The target is a BFD-like [2Fe-2S] binding domain-containing protein from Gammaproteobacteria.

Target sequence: MKPDCHTAMIQLIQQARDAFPFGVPEAELCGGKCIGCPKKLLELVDTELCDWETRLEHGEVPKLGDISRLGKLCRNVHRGLKRNGVV

Starting nanobody, numbered sequentially along the chain: QLQLVESGGGLVQPGGSLRLSCEASGNTILIHNMYWYRQAPGKQRELVAFIQYDGSTDYADSVKGRFTISRDNAKNTVYLQMNSLRPEDTAIYYCAKIMNGFGGRHEYWGKGTPVTVSS

Modelled complex:
């Protein structure tokens, strides 16, 4: 059986925080010709991660669609960072 | 705002035991990775143990087999059970939440609780 939605969302959030290069200095993120500003992409995903962390902390149980949407956001952000050479 | 308060430190003889507590307030720690660090006088702060959101744990080599980290989510508290204490374990022990986020590494530290292991 797959993990419940609460556990699945926590796992997704942790995987995203482990995978994204939040610690890269701003100069390295946008020090050249940037396409789809990596700083804004990292800010966007972090905002969504923080929102879900707060909701989970308050006992909200995510729906399967919520997990799918956050997963898609993470993949899209990763792709944008890869195109900019950040990952 | 998240506040971390450590307690349970003190003076203990070599070979003795102490149980440190880290009580969180302002936010639940249920979904977060939590850490114990220590800092001996004149030394850099070093990782002692951590516990992930799923309960999995890891330890510095110097404390493996002697220290156990655990959590009680109902009490919003993390513990460090320290057994077979040695003089080199003397330090201020800090509880922390550390996560990567926008702007880099975000660290939330307690005030620390002193532990002295001496005859």

All structures here are predicted, and each mutation is judged by a computed score for the interface rather than by experiment.

The first design carries Y53F in the nanobody's CDR2 and is superior to the starting sequence by the score. Tyr53 lies against the target's helical residues Ile10, Gln11 and Gln14; phenylalanine keeps all three contacts and adds Thr7. The tyrosine hydroxyl has no hydrogen bond to the target, so removing it may let the ring settle more closely on the helix. This design becomes the baseline.

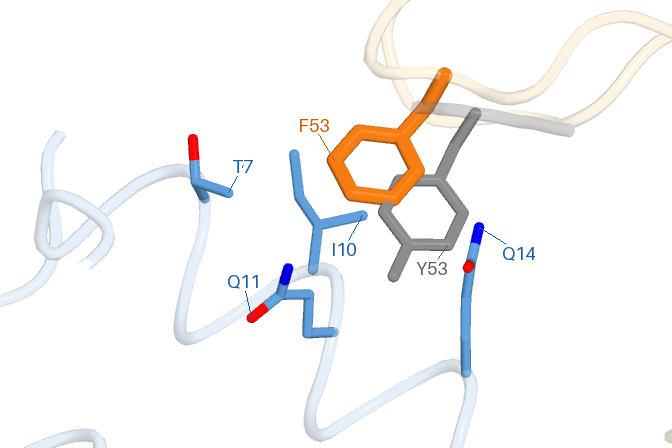
Y53F beside target Thr7, Ile10, Gln11 and Gln14, with the old side chain in gray, the new one in orange and target residues in blue. The close-ups each come from a single predicted structure, whose polar contacts are dashed; some don't hold up in repeat predictions, and the text doesn't count them.

T28S, in CDR1, scores level with the baseline. Threonine and serine both rest against target Glu57, which suggests that threonine's extra methyl group contributes little. The baseline keeps Thr28.

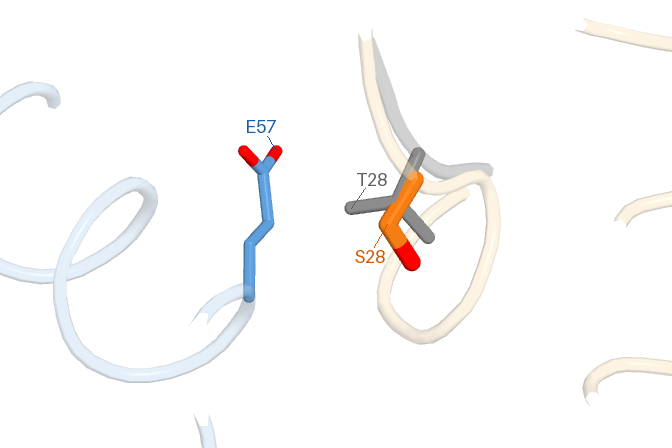
T28S next to target Glu57.

With G101F in CDR3, the design is far inferior by the score. Gly101 only grazes target Arg17, Phe22 and Asp46, and the mutant cannot be placed reliably on the target. Light contact need not mean spare room: glycine may let the loop approach closely or bend in a way that other residues resist.

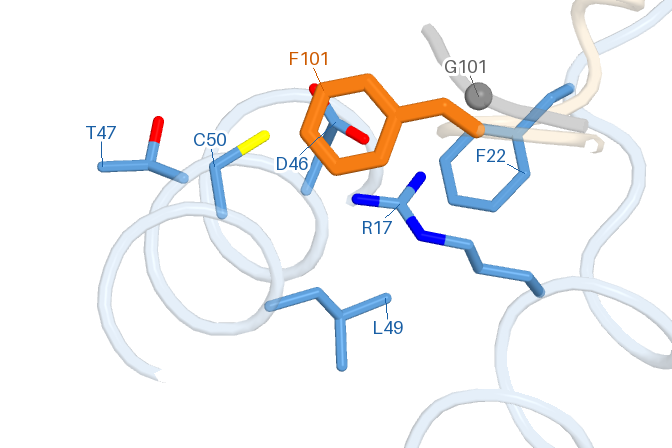
G101F overlaid on the baseline pose, with target Arg17, Phe22, Asp46, Thr47, Leu49 and Cys50.

Back in CDR2, F53S proves far inferior to the baseline. No dependable binding arrangement is predicted, so there are no new contacts to read. A small, polar serine probably cannot cover the stretch of target helix from Thr7 to Gln14 that the phenyl ring spans.

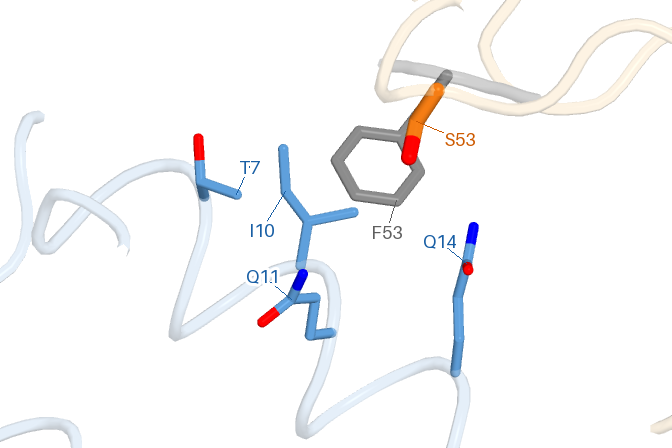
F53S overlaid on the baseline pose, with target Thr7, Ile10, Gln11 and Gln14.

F53H, at the same position, is also far inferior by the score, and its placement is uncertain. Histidine retains a flat ring, but a smaller and more polar one, which may be a poor partner for target Ile10 and the nonpolar parts of the neighbouring glutamines.

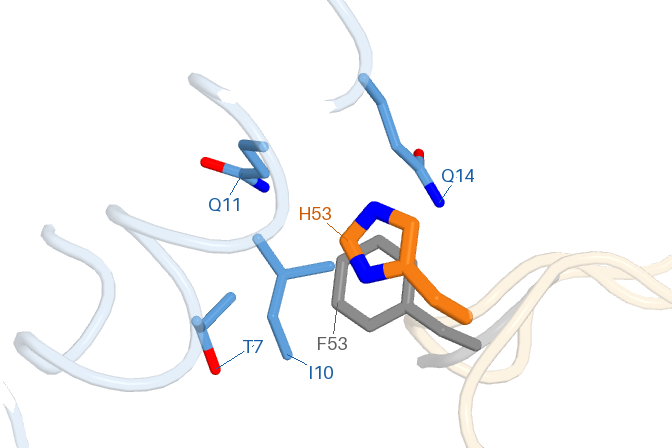
F53H superimposed on the baseline pose, near target Thr7, Ile10, Gln11 and Gln14.

The CDR3 mutation N100W gives a far inferior score. Asn100 forms a hydrogen bond through its backbone to target Arg17, whereas the tryptophan design yields no trustworthy complex. Tryptophan has the same backbone atoms, but its bulk could shift the loop and pull them out of position.

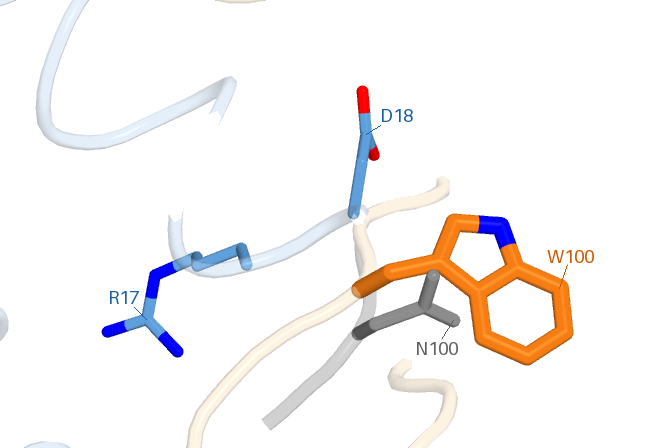
N100W set on the baseline pose, beside target Arg17 and Asp18.

Further along CDR3, F102L is superior by the score. Phe102 contacts target Lys39, Leu42, Glu43 and Asp46, with a backbone hydrogen bond to Asp46. Leucine gives up that bond and the Lys39 contact, keeps the other packing and reaches target Phe22. Its compact, branched side chain may fit better between the target's nonpolar Phe22 and Leu42, enough to outweigh the losses. F102L joins Y53F in the baseline.

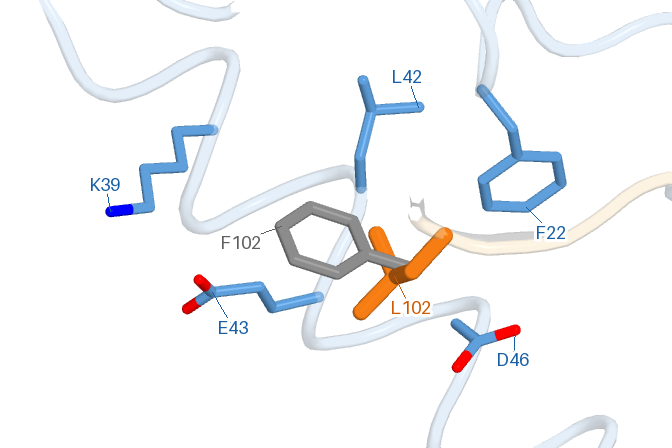
F102L among target Phe22, Lys39, Leu42, Glu43 and Asp46.

Against this new baseline, I31N in CDR1 is far inferior. Ile31 nestles among target Ile10, Glu53, Leu56 and Glu57, linking two helical stretches, while the mutant has no reliable docked position. Asparagine is roughly similar in size, so the likely problem is a polar amide where the target's Ile10 and Leu56 offer only hydrocarbon.

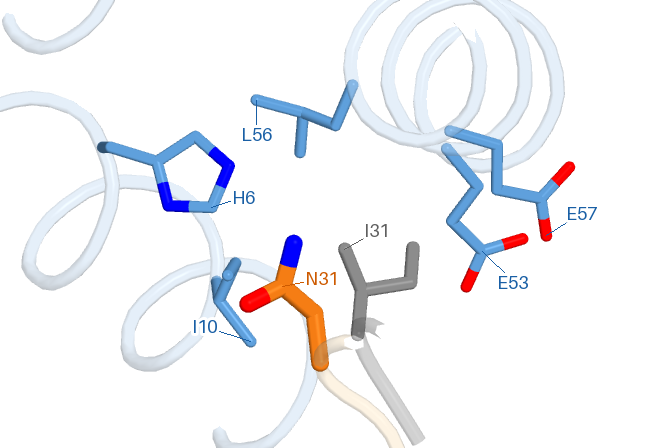
I31N overlaid on the baseline pose, with target His6, Ile10, Glu53, Leu56 and Glu57.

The score rates N100Q, in CDR3, far inferior as well. In the current baseline, Asn100 both lies against target Arg17 and bonds to it through the backbone. Glutamine keeps the amide and adds just one methylene, yet the predicted complex becomes uncertain. Taken with N100W, this suggests that the loop depends on asparagine's short reach or its backbone preferences.

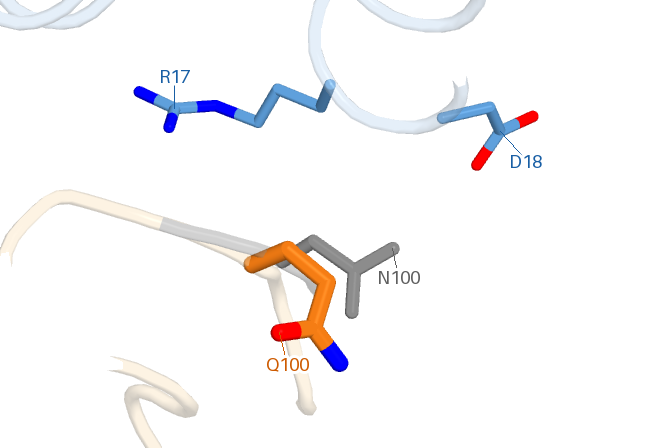
N100Q near target Arg17 and Asp18.

I31T, in CDR1, leaves the design far inferior by the score, without a credible placement on the target. Threonine branches as isoleucine does, but it is shorter and carries a hydroxyl. Both mutations at this position point to a need for enough nonpolar surface to meet target Ile10 and Leu56.

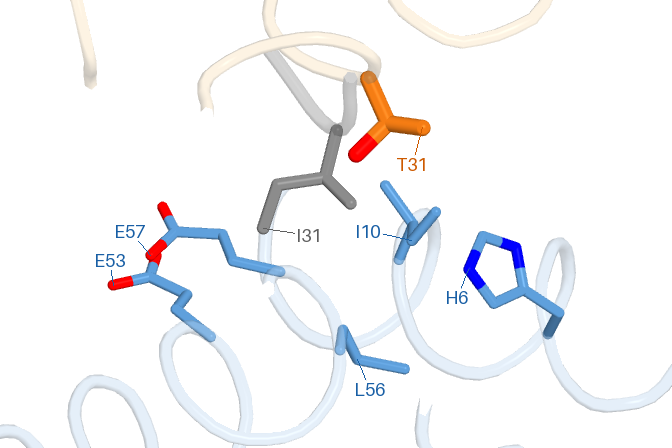
I31T superimposed on the baseline pose, among target His6, Ile10, Glu53, Leu56 and Glu57.

The design with G101Y in CDR3 is far inferior to the baseline. Where glycine hardly meets the target, tyrosine lies against Arg17, Cys50 and Glu53 and forms a hydrogen bond to Glu53. The nanobody's Leu102 also gains a backbone hydrogen bond to target Asp46. These added contacts do not explain the result; a cost to the loop's shape is one possibility.

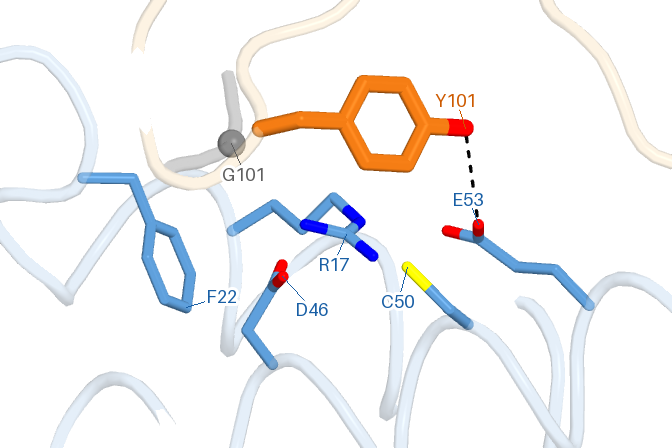
G101Y with target Arg17, Phe22, Asp46, Cys50 and Glu53.

G101N likewise comes out far inferior by the score, and its position on the target is unresolved. Asparagine is much smaller than phenylalanine or tyrosine, so aromatic bulk alone cannot account for all three results. More plausibly, this part of CDR3 needs glycine's flexibility or its lack of a side chain.

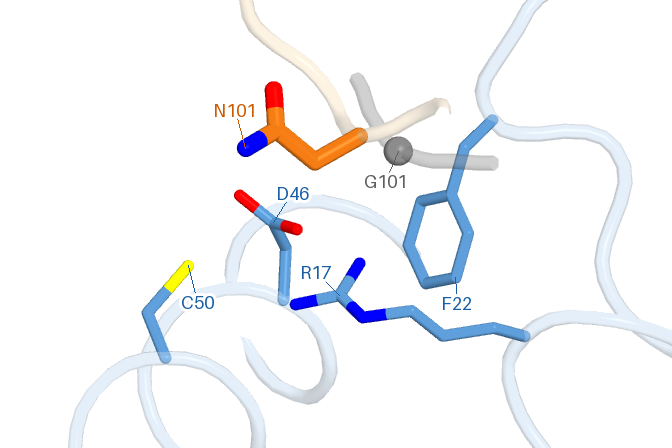
G101N beside target Arg17, Phe22, Asp46 and Cys50.

In CDR1, N33H is inferior by the score. Asn33 forms a hydrogen bond to target Gln14. Histidine also bonds to Gln14 and presses against it, and the backbone of the nanobody's Ile31 gains a bond to the same residue. Nothing in these contacts accounts for the decline, and the baseline retains Asn33.

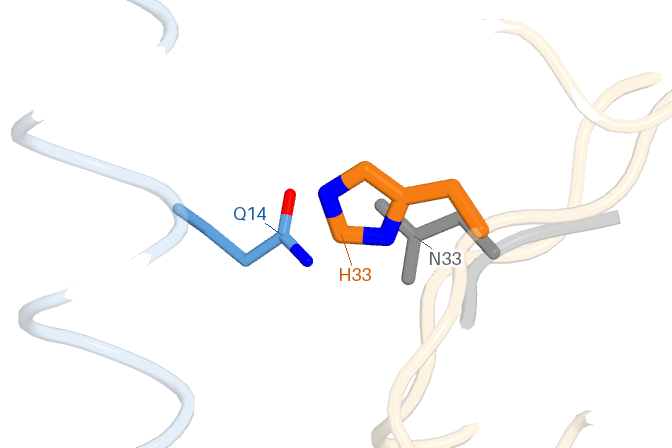
N33H next to target Gln14.

One residue earlier, H32Y produces a design superior to the baseline. His32 forms a hydrogen bond to target Glu57; tyrosine maintains a bond to that residue and also packs against both Glu53 and Glu57. The larger ring probably covers the carbon stems of these glutamates while still supplying a polar partner. H32Y is carried forward with Y53F and F102L.

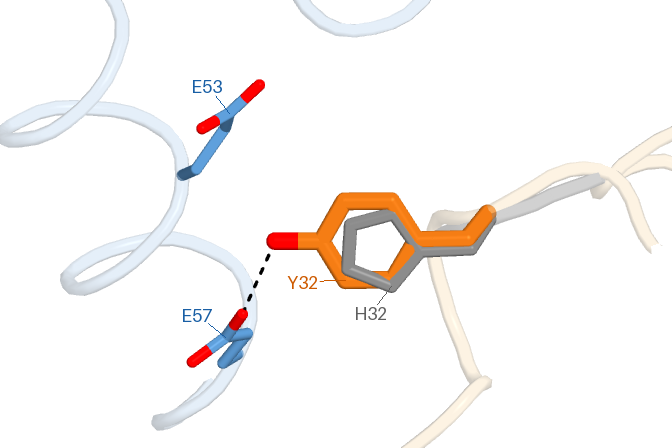
H32Y beside target Glu53 and Glu57.

F53I, in CDR2, ranks far inferior to the updated baseline. The phenyl ring's contacts with target Thr7, Ile10, Gln11 and Gln14 give way to a complex too uncertain to interpret. Since isoleucine is strongly nonpolar, hydrophobicity alone seems insufficient, and the variants at this position together suggest a preference for a broad, six-membered aromatic ring.

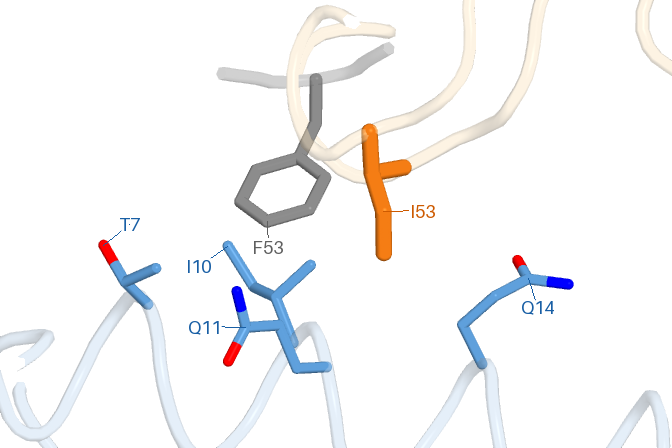
F53I with target Thr7, Ile10, Gln11 and Gln14.

By the score, the CDR1 mutation Y32V is far inferior, and no convincing arrangement with the target emerges. Valine's short side chain cannot form the hydrogen bond to target Glu57 that histidine and tyrosine both provide, and it probably covers less of Glu53 and Glu57 than the tyrosine ring does.

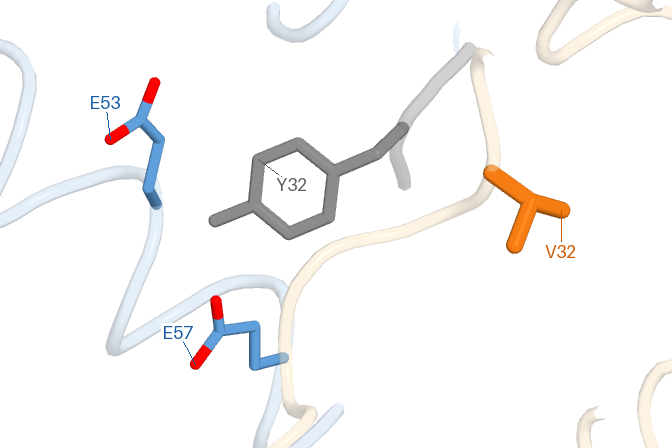
Y32V set on the baseline pose, near target Glu53 and Glu57.

L102Y, in CDR3, scores as far inferior to the baseline. Leucine's packing against target Phe22, Leu42, Glu43 and Asp46 disappears, and tyrosine makes only a backbone hydrogen bond to Asp46. The nanobody's Gly103 also loses its bond to the backbone of target Phe22. Phenylalanine does pack at this site in the earlier designs, so the added hydroxyl may make the side chain too long or too polar, displacing the neighbouring backbone.

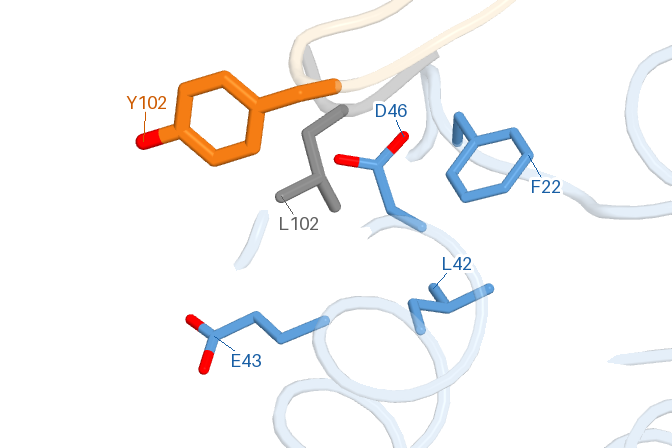
L102Y among target Phe22, Leu42, Glu43 and Asp46.

The best design overall combines H32Y, Y53F and F102L. It is far superior to the starting nanobody by the score, and its interface is predicted with moderate confidence.

Final sequence: QLQLVESGGGLVQPGGSLRLSCEASGNTILIYNMYWYRQAPGKQRELVAFIQFDGSTDYADSVKGRFTISRDNAKNTVYLQMNSLRPEDTAIYYCAKIMNGLGGRHEYWGKGTPVTVSS

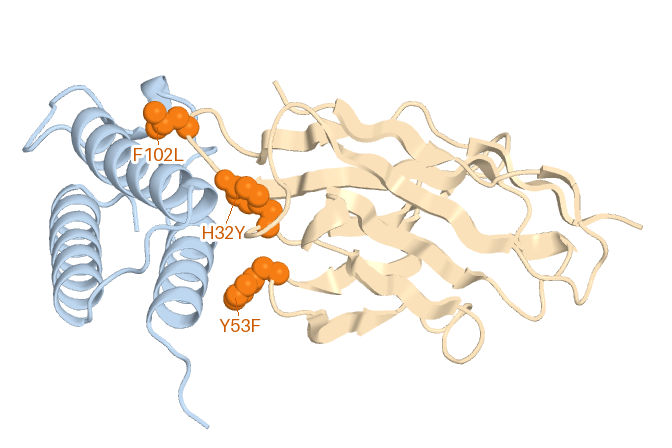
The final complex, with the target in pale blue, the nanobody in pale orange and the side chains changed by H32Y, Y53F and F102L as orange spheres.

For this target, the predictions favor three well-fitted nonpolar side chains on the binder: Ile31 against target Ile10 and Leu56, the flat ring of Phe53 along the target helix from Thr7 to Gln14, and a compact Leu102 against target Phe22 and Leu42. Around them, they favor Tyr32, which combines packing with a hydrogen bond to target Glu57, and the small amide of Asn33, bonded to target Gln14. Binder position 28 accepts threonine or serine.

In CDR3, the favored loop places Met99 and Asn100 against target Arg17, keeps glycine at 101, and pairs the backbones of Gly103 and Gly104 with that of target Phe22. The predictions argue against polar replacements for Ile31, valine at 32, histidine at 33, smaller or nonaromatic residues at 53, longer side chains at 100, added side chains at 101 and tyrosine at 102. Extra contacts alone do not ensure better predicted binding, which appears to depend more on side chains that fit their patch of the target while preserving the shape of CDR3.